Target, an acyl carrier protein from Erysipelotrichaceae: MIKFWQGESLMNYLEVLDQLVREYAPDHHNLTPETTFEELGMDGIDLVDFMLKVEEKFDIVVPDSKMLDLHSIQDVLDMISESTGQEEKY

Starting binder, a nanobody (VHH) of 118 residues: QVQLQESGGGLVQAGGSLRLSCAASAAGFTIRFMGWYRQAPGKERAAAAAAGDEGVAVAADSVKGRFTISRDNAKNTVYLQMNSLKPEDTAVYYCAAVLRGGPGTWYWGQGTQVTVSS

Folding the sequences together gives this model.
């Protein structure tokens, strides 16, 4: 089953994530769902710290084990969608 | 209030080993993540490794396979076993902790010096 983000919600989430990522990668180019944490130069603790900020910003709870499964911004968007019910079936 | 006490730093030859310990107290809270950051001379503080209270462990790519983090939840203590040490591992190592159910802020210890001679 393919999961999709809708219009303005995706843009708003990407804008917030872009702002949060600047602390870890101040020189990154425009953030896209395909951008990987490896490209951003973020290692495991950076990712954990980043996801703690994501939890606070979006008022969600992410299982600690799932934080380690994140590879790209799309994975973060999926996590937010699943936790807030913003996700729509395709 | 969180208090962090590091120990175990020192001078060691390249190829050697050290074990760092950090004991934490956080009255009324569970410590979600405990770990180690390090700051080499002239560089920014960088993550080395962290362990969660639910069994999650992460390590920086630069130390994977050489450093092993472990945690004793009953004692609120984290250990960093550092093997195959290299001169570039020379740094002040800071214990760090994040509370479960509190602010998402890391609390920091005073740091312990690790010096690796060639």
């Amino acid at each position: 089953m393919i999961k999709f983000w809708q219009g303005e919600s995706l843009m708003n989430y990407l804008e917030v994530l872009d702002q949060l990522v600047r602390e870890y990668a101040p020189d990154h180019h425009n953030l896209t769902p395909e951008t990987t944490f490896e490209e951003l130069g973020m290692d495991g603790i950076d990712l954990v710290d980043f996801m703690l900020k994501v939890e606070e910003k979006f008022d969600i709870v992410v299982p600690d084990s799932k934080m380690l499964d994140l590879h790209s911004i799309q994975d973060v968007l999926d996590m937010i969608s699943e936790s807030t019910g913003q996700e729509e079936k395709y | 209030q969180v208090q962090l006490q590091e120990s175990g730093g020192g001078l060691v030859q390249a190829g050697g080993s050290l074990r760092l310990s950090c004991a934490a107290s956080a009255a009324g809270f569970t410590i979600r993540f405990m770990g180690w950051y390090r700051q080499a001379p002239g560089k920014e503080r960088a993550a080395a490794a962290a362990a969660g209270d639910e069994g999650v462990a992460v390590a920086a790519d630069s130390v994977k396979g050489r450093f092993t983090i472990s945690r004793d939840n009953a004692k609120n203590t984290v250990y960093l076993q550092m093997n195959s040490l290299k001169p570039e591992d020379t740094a002040v190592y800071y214990c760090a902790a994040v509370l479960r159910g509190g602010p998402g802020t890391w609390y920091w210890g005073q740091g312990t010096q690790v010096t690796v001679s060639s």

The site was a largely helical surface on which the target's hydrophobic Ile45, Val48, Leu52 and Leu68 lay among acidic residues. At the start, the binder's Arg32 (CDR1) formed salt bridges with target Glu55 and Asp64, and Arg100 (CDR3) also paired with Asp64. Binder Phe33, Tyr37, Ala47, Ala50, Val56, Val58 and Val98 covered the hydrophobic patch.

All structures and binding outcomes here were computed, not measured. Residues are numbered sequentially along each chain, not by an antibody scheme. Every mutation was in the binder, and each variant was built on and compared with the reference, the best design up to that point.

## Variant 1: positions 50 and 104

With p.Ala50Ile and p.Gly104Arg, predicted engagement with the target intensified. In CDR2, Ile50 offered a larger hydrophobic surface to target Ile45. In CDR3, where glycine had made no steady contact, Arg104 lay along target Glu55, Glu56 and Asp59, forming a salt bridge with Asp59 and a hydrogen bond to the Ile60 backbone. A cation plausibly suited this acidic edge, although either mutation could have contributed. The variant became the reference.

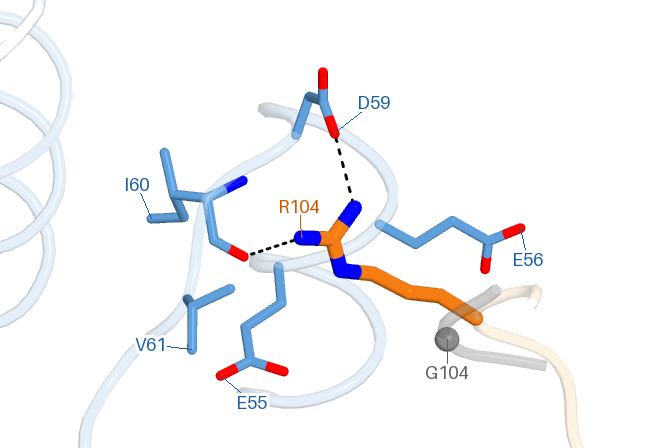
The p.Gly104Arg site near target Glu55, Glu56, Asp59 and Ile60, with the old binder laid onto the new pose (old side chain gray, new orange, target blue). Each close-up shows one of several predicted models, with close polar atoms joined by dashes; the description keeps to bonds found in a majority of the models.

## Variant 2: position 56

Between the reference and the p.Val56Thr variant, neither was clearly the better predicted binder. Valine in CDR2 had rested against target Asp64, whereas the similarly shaped threonine leaned on Leu68. The position seemed to tolerate a hydroxyl, but the reference was kept.

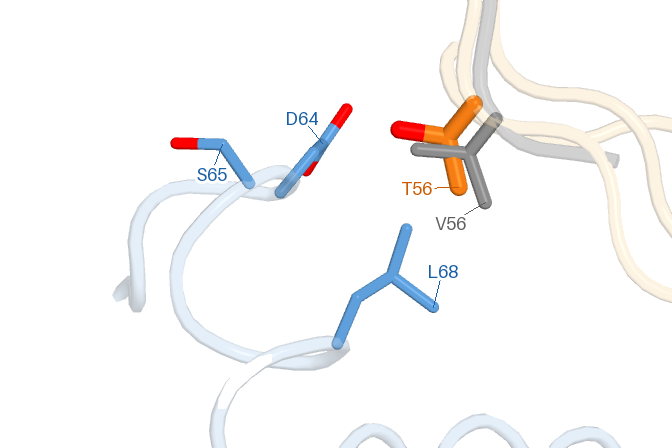
The p.Val56Thr site with target Asp64, Ser65 and Leu68.

## Variant 3: position 100

Per the model, binding after p.Arg100Thr moved sharply downward. The salt bridge to target Asp64 disappeared, and the short, neutral threonine found no lasting partner. New hydrophobic contacts elsewhere, with target Val48 and Met67, apparently could not compensate. Arg100 stayed.

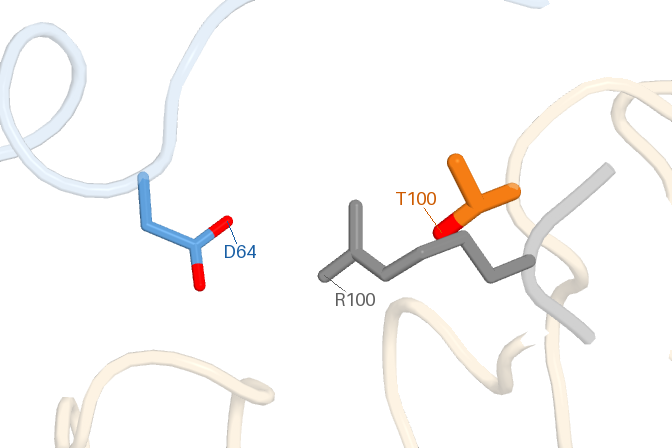
The p.Arg100Thr site with target Asp64.

## Variant 4: positions 33 and 59

The modelled interaction of the p.Phe33Leu and p.Ala59Gly variant lost strength against the reference. The CDR1 phenylalanine had spanned target Val48, Leu52 and Asp64, but leucine reached only Leu52. Position 59 in CDR2 merely grazed target Ile45 before and after. Reduced coverage was a likely cause, though glycine may also have loosened the backbone. Neither was kept.

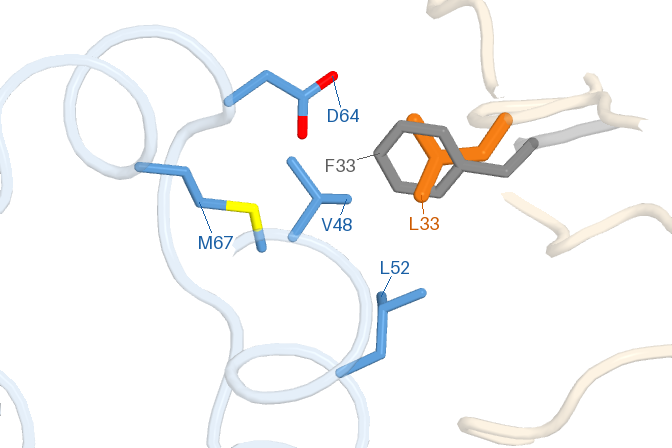
The p.Phe33Leu site with target Val48, Leu52, Asp64 and Met67.

## Variant 5: positions 32 and 100

With p.Arg32Ser and p.Arg100Tyr, predicted affinity decreased. Ser32 gave up the salt bridges to target Glu55 and Asp64 and the hydrogen bond to the Val62 backbone. Tyr100 exchanged its pairing with Asp64 for contact with target Val61. Lost charge pairing probably hurt, but the contacts did not clearly explain why this cost less than p.Arg100Thr alone. Both arginines stayed.

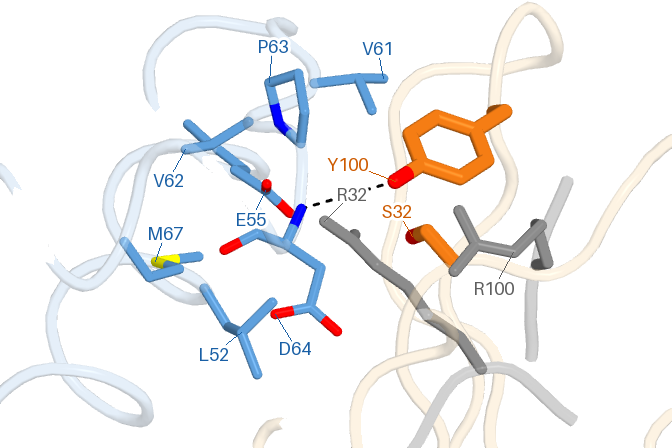
The p.Arg32Ser and p.Arg100Tyr sites with target Glu55, Val61, Val62 and Asp64.

## Variant 6: positions 33 and 104

Predicted engagement faded severely with p.Phe33Arg and p.Arg104Tyr. No reliable pose emerged, so new contacts could not be read. The variant put a charge where phenylalanine had covered target Val48 and Leu52, and removed the cation paired with target Asp59. Either could have been responsible, and both were discarded.

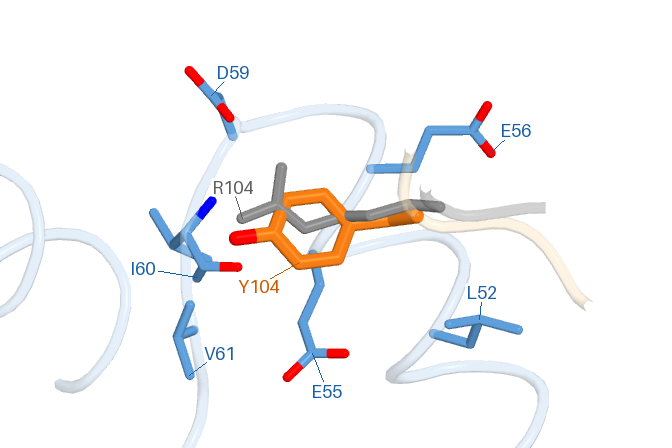
The p.Arg104Tyr site with target Glu55, Glu56, Asp59 and Ile60.

## Variant 7: positions 32 and 33

Of the reference and the variant carrying p.Arg32Tyr and p.Phe33Asn, the reference was by far the better predicted binder, and it remained. The variant could not be placed on the target with confidence. Tyrosine lacked the charge that had engaged target Glu55 and Asp64, and asparagine was a small, polar substitute for the ring against Val48 and Leu52.

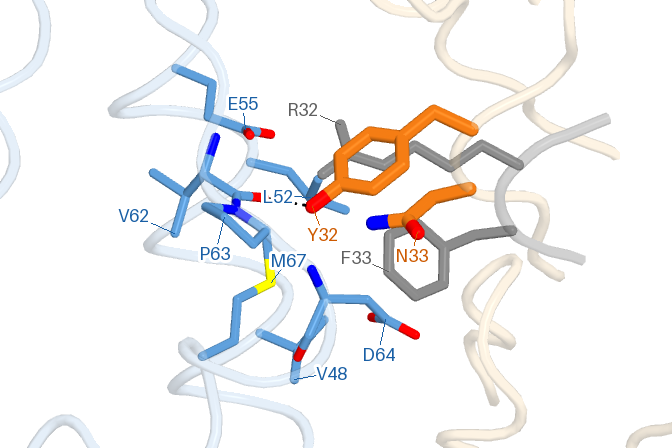
The p.Arg32Tyr and p.Phe33Asn sites with target Val48, Leu52, Glu55 and Asp64.

## Variant 8: position 32

After p.Arg32Lys, modelled binding moved steeply downward. Lysine preserved the salt bridge to target Glu55 and the hydrogen bond to the Val62 backbone, but lost Asp64. Charge alone therefore seemed insufficient: arginine's broad guanidinium group can bridge partners that lysine's single amine struggles to span. Arg32 was retained.

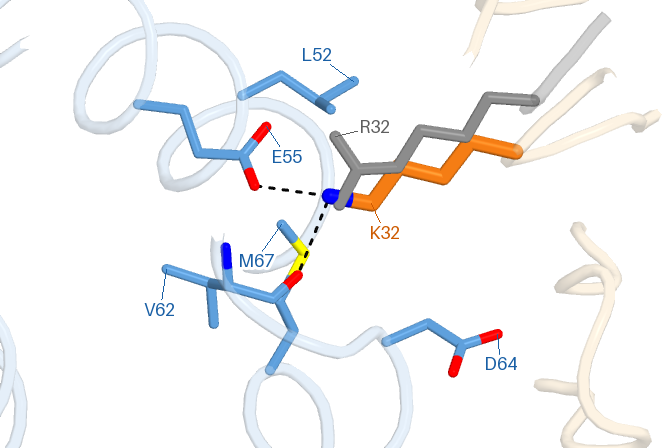
The p.Arg32Lys site with target Glu55, Val62 and Asp64.

## Variant 9: positions 32 and 50

The interaction predicted for p.Arg32Asn with p.Ile50Thr was weaker than that of the reference. Asn32 made only a hydrogen bond to target Asp64, while the more polar Thr50 still touched target Ile45. Binder Arg104 also shifted from target Asp59 to Glu55. The loss was milder than with Lys32, possibly because Asp64 remained engaged, but neither mutation was kept.

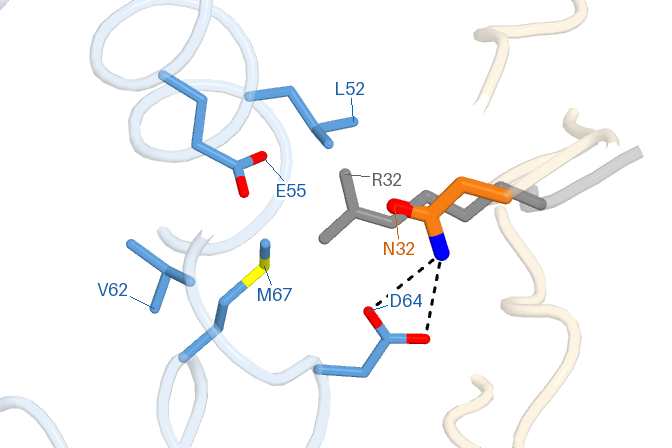
The p.Arg32Asn site with target Glu55, Val62 and Asp64.

## Variant 10: position 106

With p.Trp106Lys, predicted affinity increased. The CDR3 tryptophan had hydrogen-bonded to target Asp49 and rested on Leu52. Lysine formed a salt bridge with Asp49 instead, while binder Phe33 gained contact with target Met67, and Ile50 with Val48. The charge pair apparently outweighed both the lost ring and the proximity of target Lys53. This became the reference.

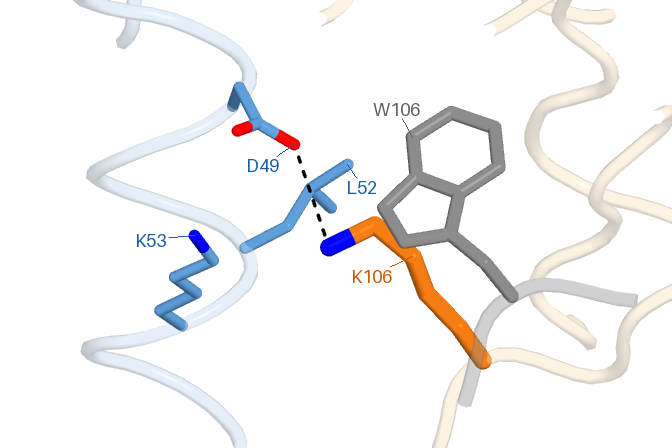
The p.Trp106Lys site with target Asp49, Leu52 and Lys53.

## Variant 11: positions 55 and 104

The variant with p.Gly55Leu and p.Arg104Gly was predicted to engage the target more weakly. Leu55 in CDR2 only brushed target Ser65, where glycine had made no steady contact. Gly104 hydrogen-bonded through its backbone to target Glu55, but arginine's contacts with Glu56, Asp59 and Ile60 were gone. This supported a role for Arg104 without isolating it. The reference stood.

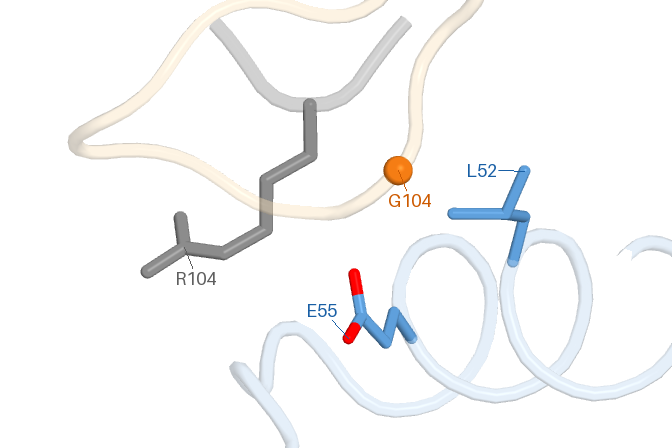
The p.Arg104Gly site near target Leu52 and Glu55, with the old binder laid onto the new pose.

## Variant 12: positions 53 and 59

Set against p.Asp53Thr with p.Ala59Leu, the reference was much the better predicted binder and was kept. Thr53 removed a CDR2 negative charge near target Asp64, which might have been expected to help, and Leu59 still only skimmed target Ile45. Binder Val58 lost target Leu68, and Arg104 lost its hydrogen bond to the Ile60 backbone. These changes did not readily explain so large a drop.

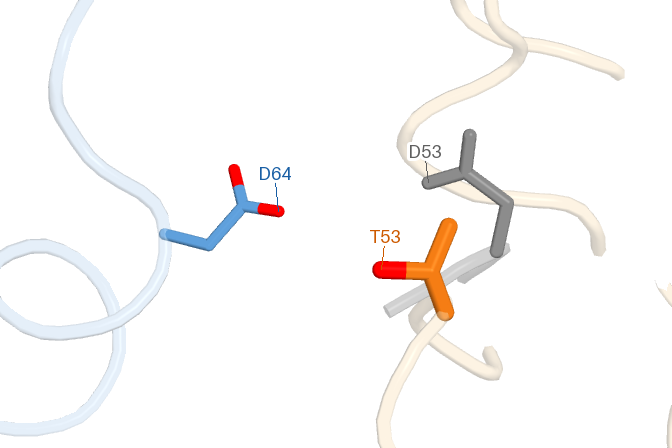
The p.Asp53Thr site with target Asp64.

## Variant 13: positions 59 and 102

Per the model, binding after p.Ala59Ile and p.Gly102Arg moved upward. Ile59 remained marginal to target Ile45. In CDR3, Arg102 replaced a glycine without steady contacts and joined Arg104 in pairing with target Asp59, although Arg104 lost its hydrogen bond to the Ile60 backbone. The added salt bridge was the more visible explanation, but was not tested alone. Both mutations entered the reference.

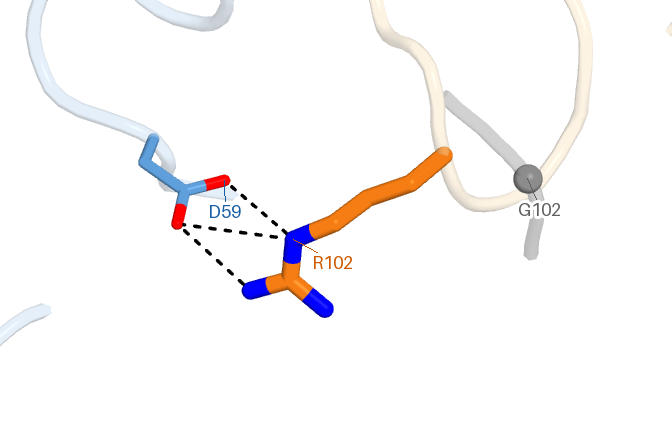
The p.Gly102Arg site with target Asp59.

## Variant 14: positions 33 and 98

The modelled interaction of the p.Phe33Ile and p.Val98Thr variant lost much of its strength, and the pose changed. Phe33 had touched target Leu52, Asp64 and Met67, whereas Ile33 met Ile45 and Asp49. In CDR3, position 98 left target Leu52 and scarcely reached Ile45. The original pair may have held the binder in register over Leu52, and it was retained.

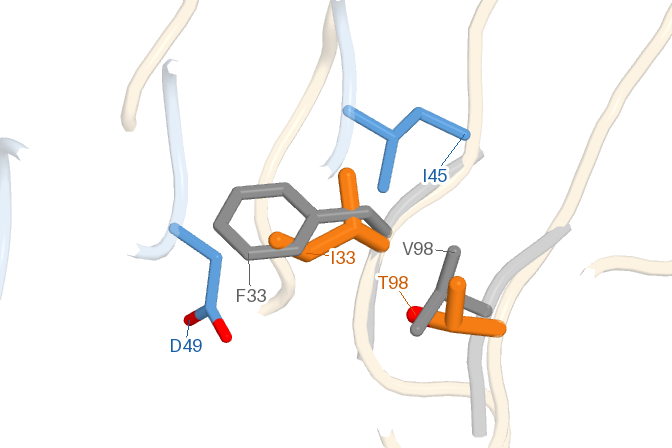
The p.Phe33Ile and p.Val98Thr sites near target Ile45 and Asp49, with the old binder laid onto the new pose.

## Variant 15: positions 58 and 106

With p.Val58Ala and p.Lys106Trp, predicted affinity decreased greatly. Val58 in CDR2 had nestled among target Gly44, Ile45, Val48 and Leu68, but alanine kept only Ile45. Trp106 regained target Leu52 at the expense of the Asp49 salt bridge. Tryptophan had already compared poorly with lysine, and thinner hydrophobic packing probably added to the loss. Neither was adopted.

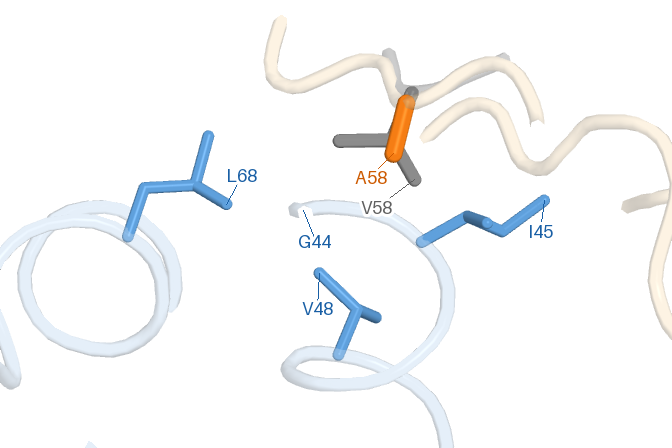
The p.Val58Ala site with target Gly44, Ile45, Val48 and Leu68.

## Variant 16: positions 102 and 104

Predicted engagement faded with p.Arg102Ser and p.Arg104Ile. Ser102 had no stable partner, and Ile104 lay against target Glu55, Glu56 and Val61. Neither could pair with target Asp59, suggesting that nonpolar contact was a poor replacement for charge on this edge. The arginines remained.

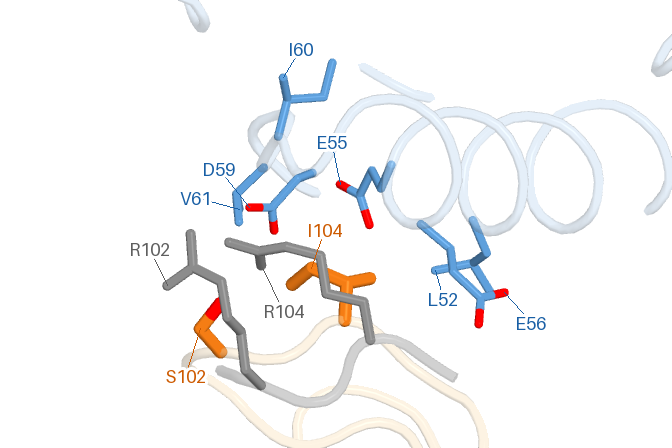
The p.Arg102Ser and p.Arg104Ile sites with target Glu55, Glu56, Asp59 and Val61.

## Variant 17: position 32

Of the reference and the p.Arg32Ile variant, the reference was the far better predicted binder. The variant yielded no trustworthy pose and was dropped. Isoleucine's side chain could supply neither the salt bridges to target Glu55 and Asp64 nor the hydrogen bond to Val62, consistent with Arg32 acting as an anchor.

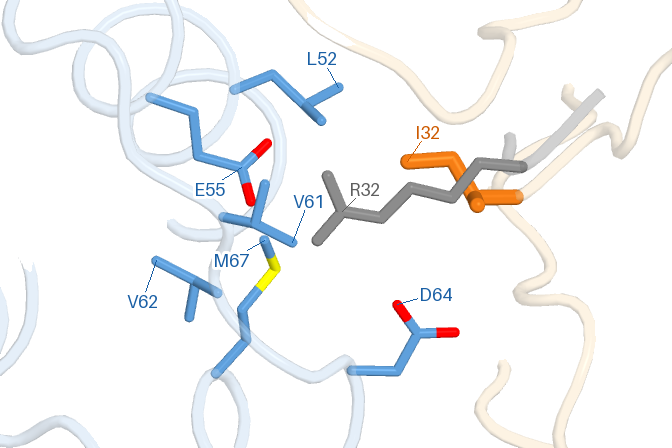
The p.Arg32Ile site with target Glu55, Val62 and Asp64.

## Variant 18: positions 102 and 106

After p.Arg102Tyr and p.Lys106Tyr, modelled binding moved far downward. Tyr102 touched and hydrogen-bonded to target Asp59. Tyr106 hydrogen-bonded to target Asp49, including its backbone, and lay against Leu52 and Lys53. Despite this close fit, each had replaced a salt bridge, so these aspartates appeared to prefer charged partners. The reference was unchanged.

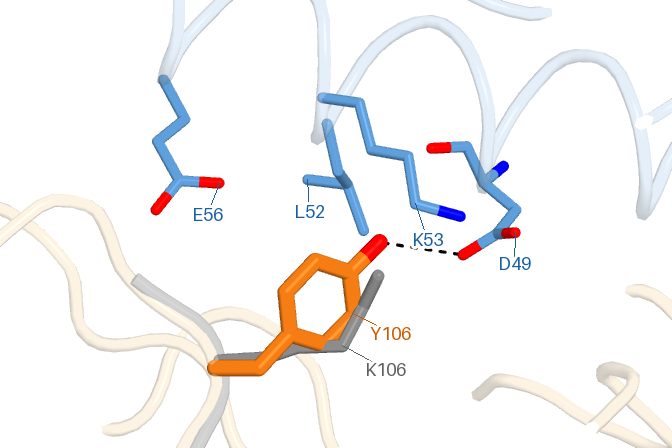
The p.Lys106Tyr site with target Asp49, Leu52, Lys53 and Glu56.

## Variant 19: positions 56 and 102

The predicted interaction weakened greatly with p.Val56Leu and p.Arg102Asn. Leu56 shifted from target Asp64 to Leu68, and Asn102 lost the Asp59 salt bridge. Binder Ile50, Val58 and Val98 also lost contact with target Val48, Gly44 and Leu52, respectively. Thr56 had made the same shift harmlessly, so leucine's bulk, the missing charge or both were likelier causes. Neither mutation was kept.

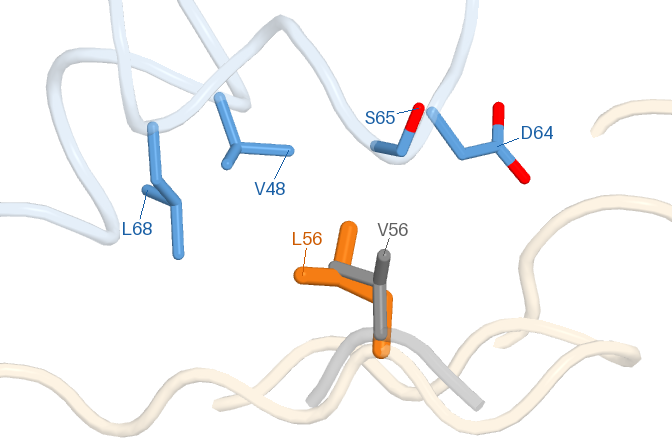
The p.Val56Leu site with target Val48, Asp64, Ser65 and Leu68.

## The final design

Variant 13 was the best overall, carrying p.Ala50Ile, p.Ala59Ile, p.Gly102Arg, p.Gly104Arg and p.Trp106Lys. It was predicted to bind far better than the starting nanobody, with a confidently modelled interface.

Final sequence: QVQLQESGGGLVQAGGSLRLSCAASAAGFTIRFMGWYRQAPGKERAAAAIAGDEGVAVIADSVKGRFTISRDNAKNTVYLQMNSLKPEDTAVYYCAAVLRGRPRTKYWGQGTQVTVSS

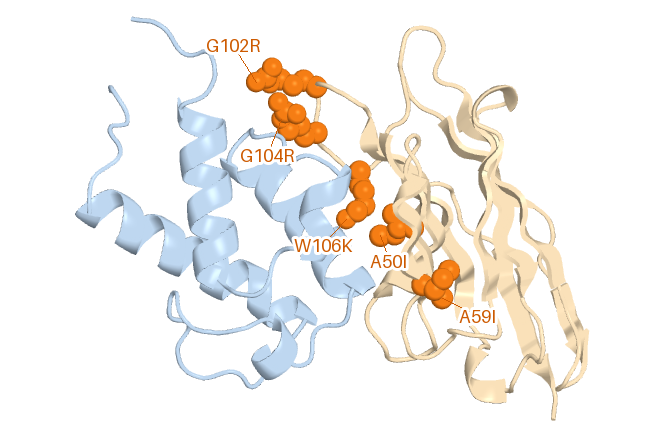
The whole final complex, with the target pale blue, the binder pale orange and side chains that differ from the start as orange spheres.

## What the target wanted

The predictions favored a hydrophobic center ringed by positive charges. The best-supported positions, each tested alone, were binder Arg32 bridging target Glu55 and Asp64, Arg100 at Asp64, and Lys106 at Asp49. Paired mutations also favored arginines at 102 and 104, facing target Asp59.

In the center, the predictions favored Phe33 and Val98 over target Leu52, with Ile50 and Val58 covering Ile45 and Val48, although none was varied alone. Position 56 accepted valine or threonine, and Ile59 had no clear contact role.

The changes to avoid, by these predictions, were replacing Arg32 even with lysine, trading salt bridges for neutral or aromatic contacts, and making the central side chains smaller or more polar. Removing a nearby like charge, as at binder Asp53, did not guarantee a predicted gain.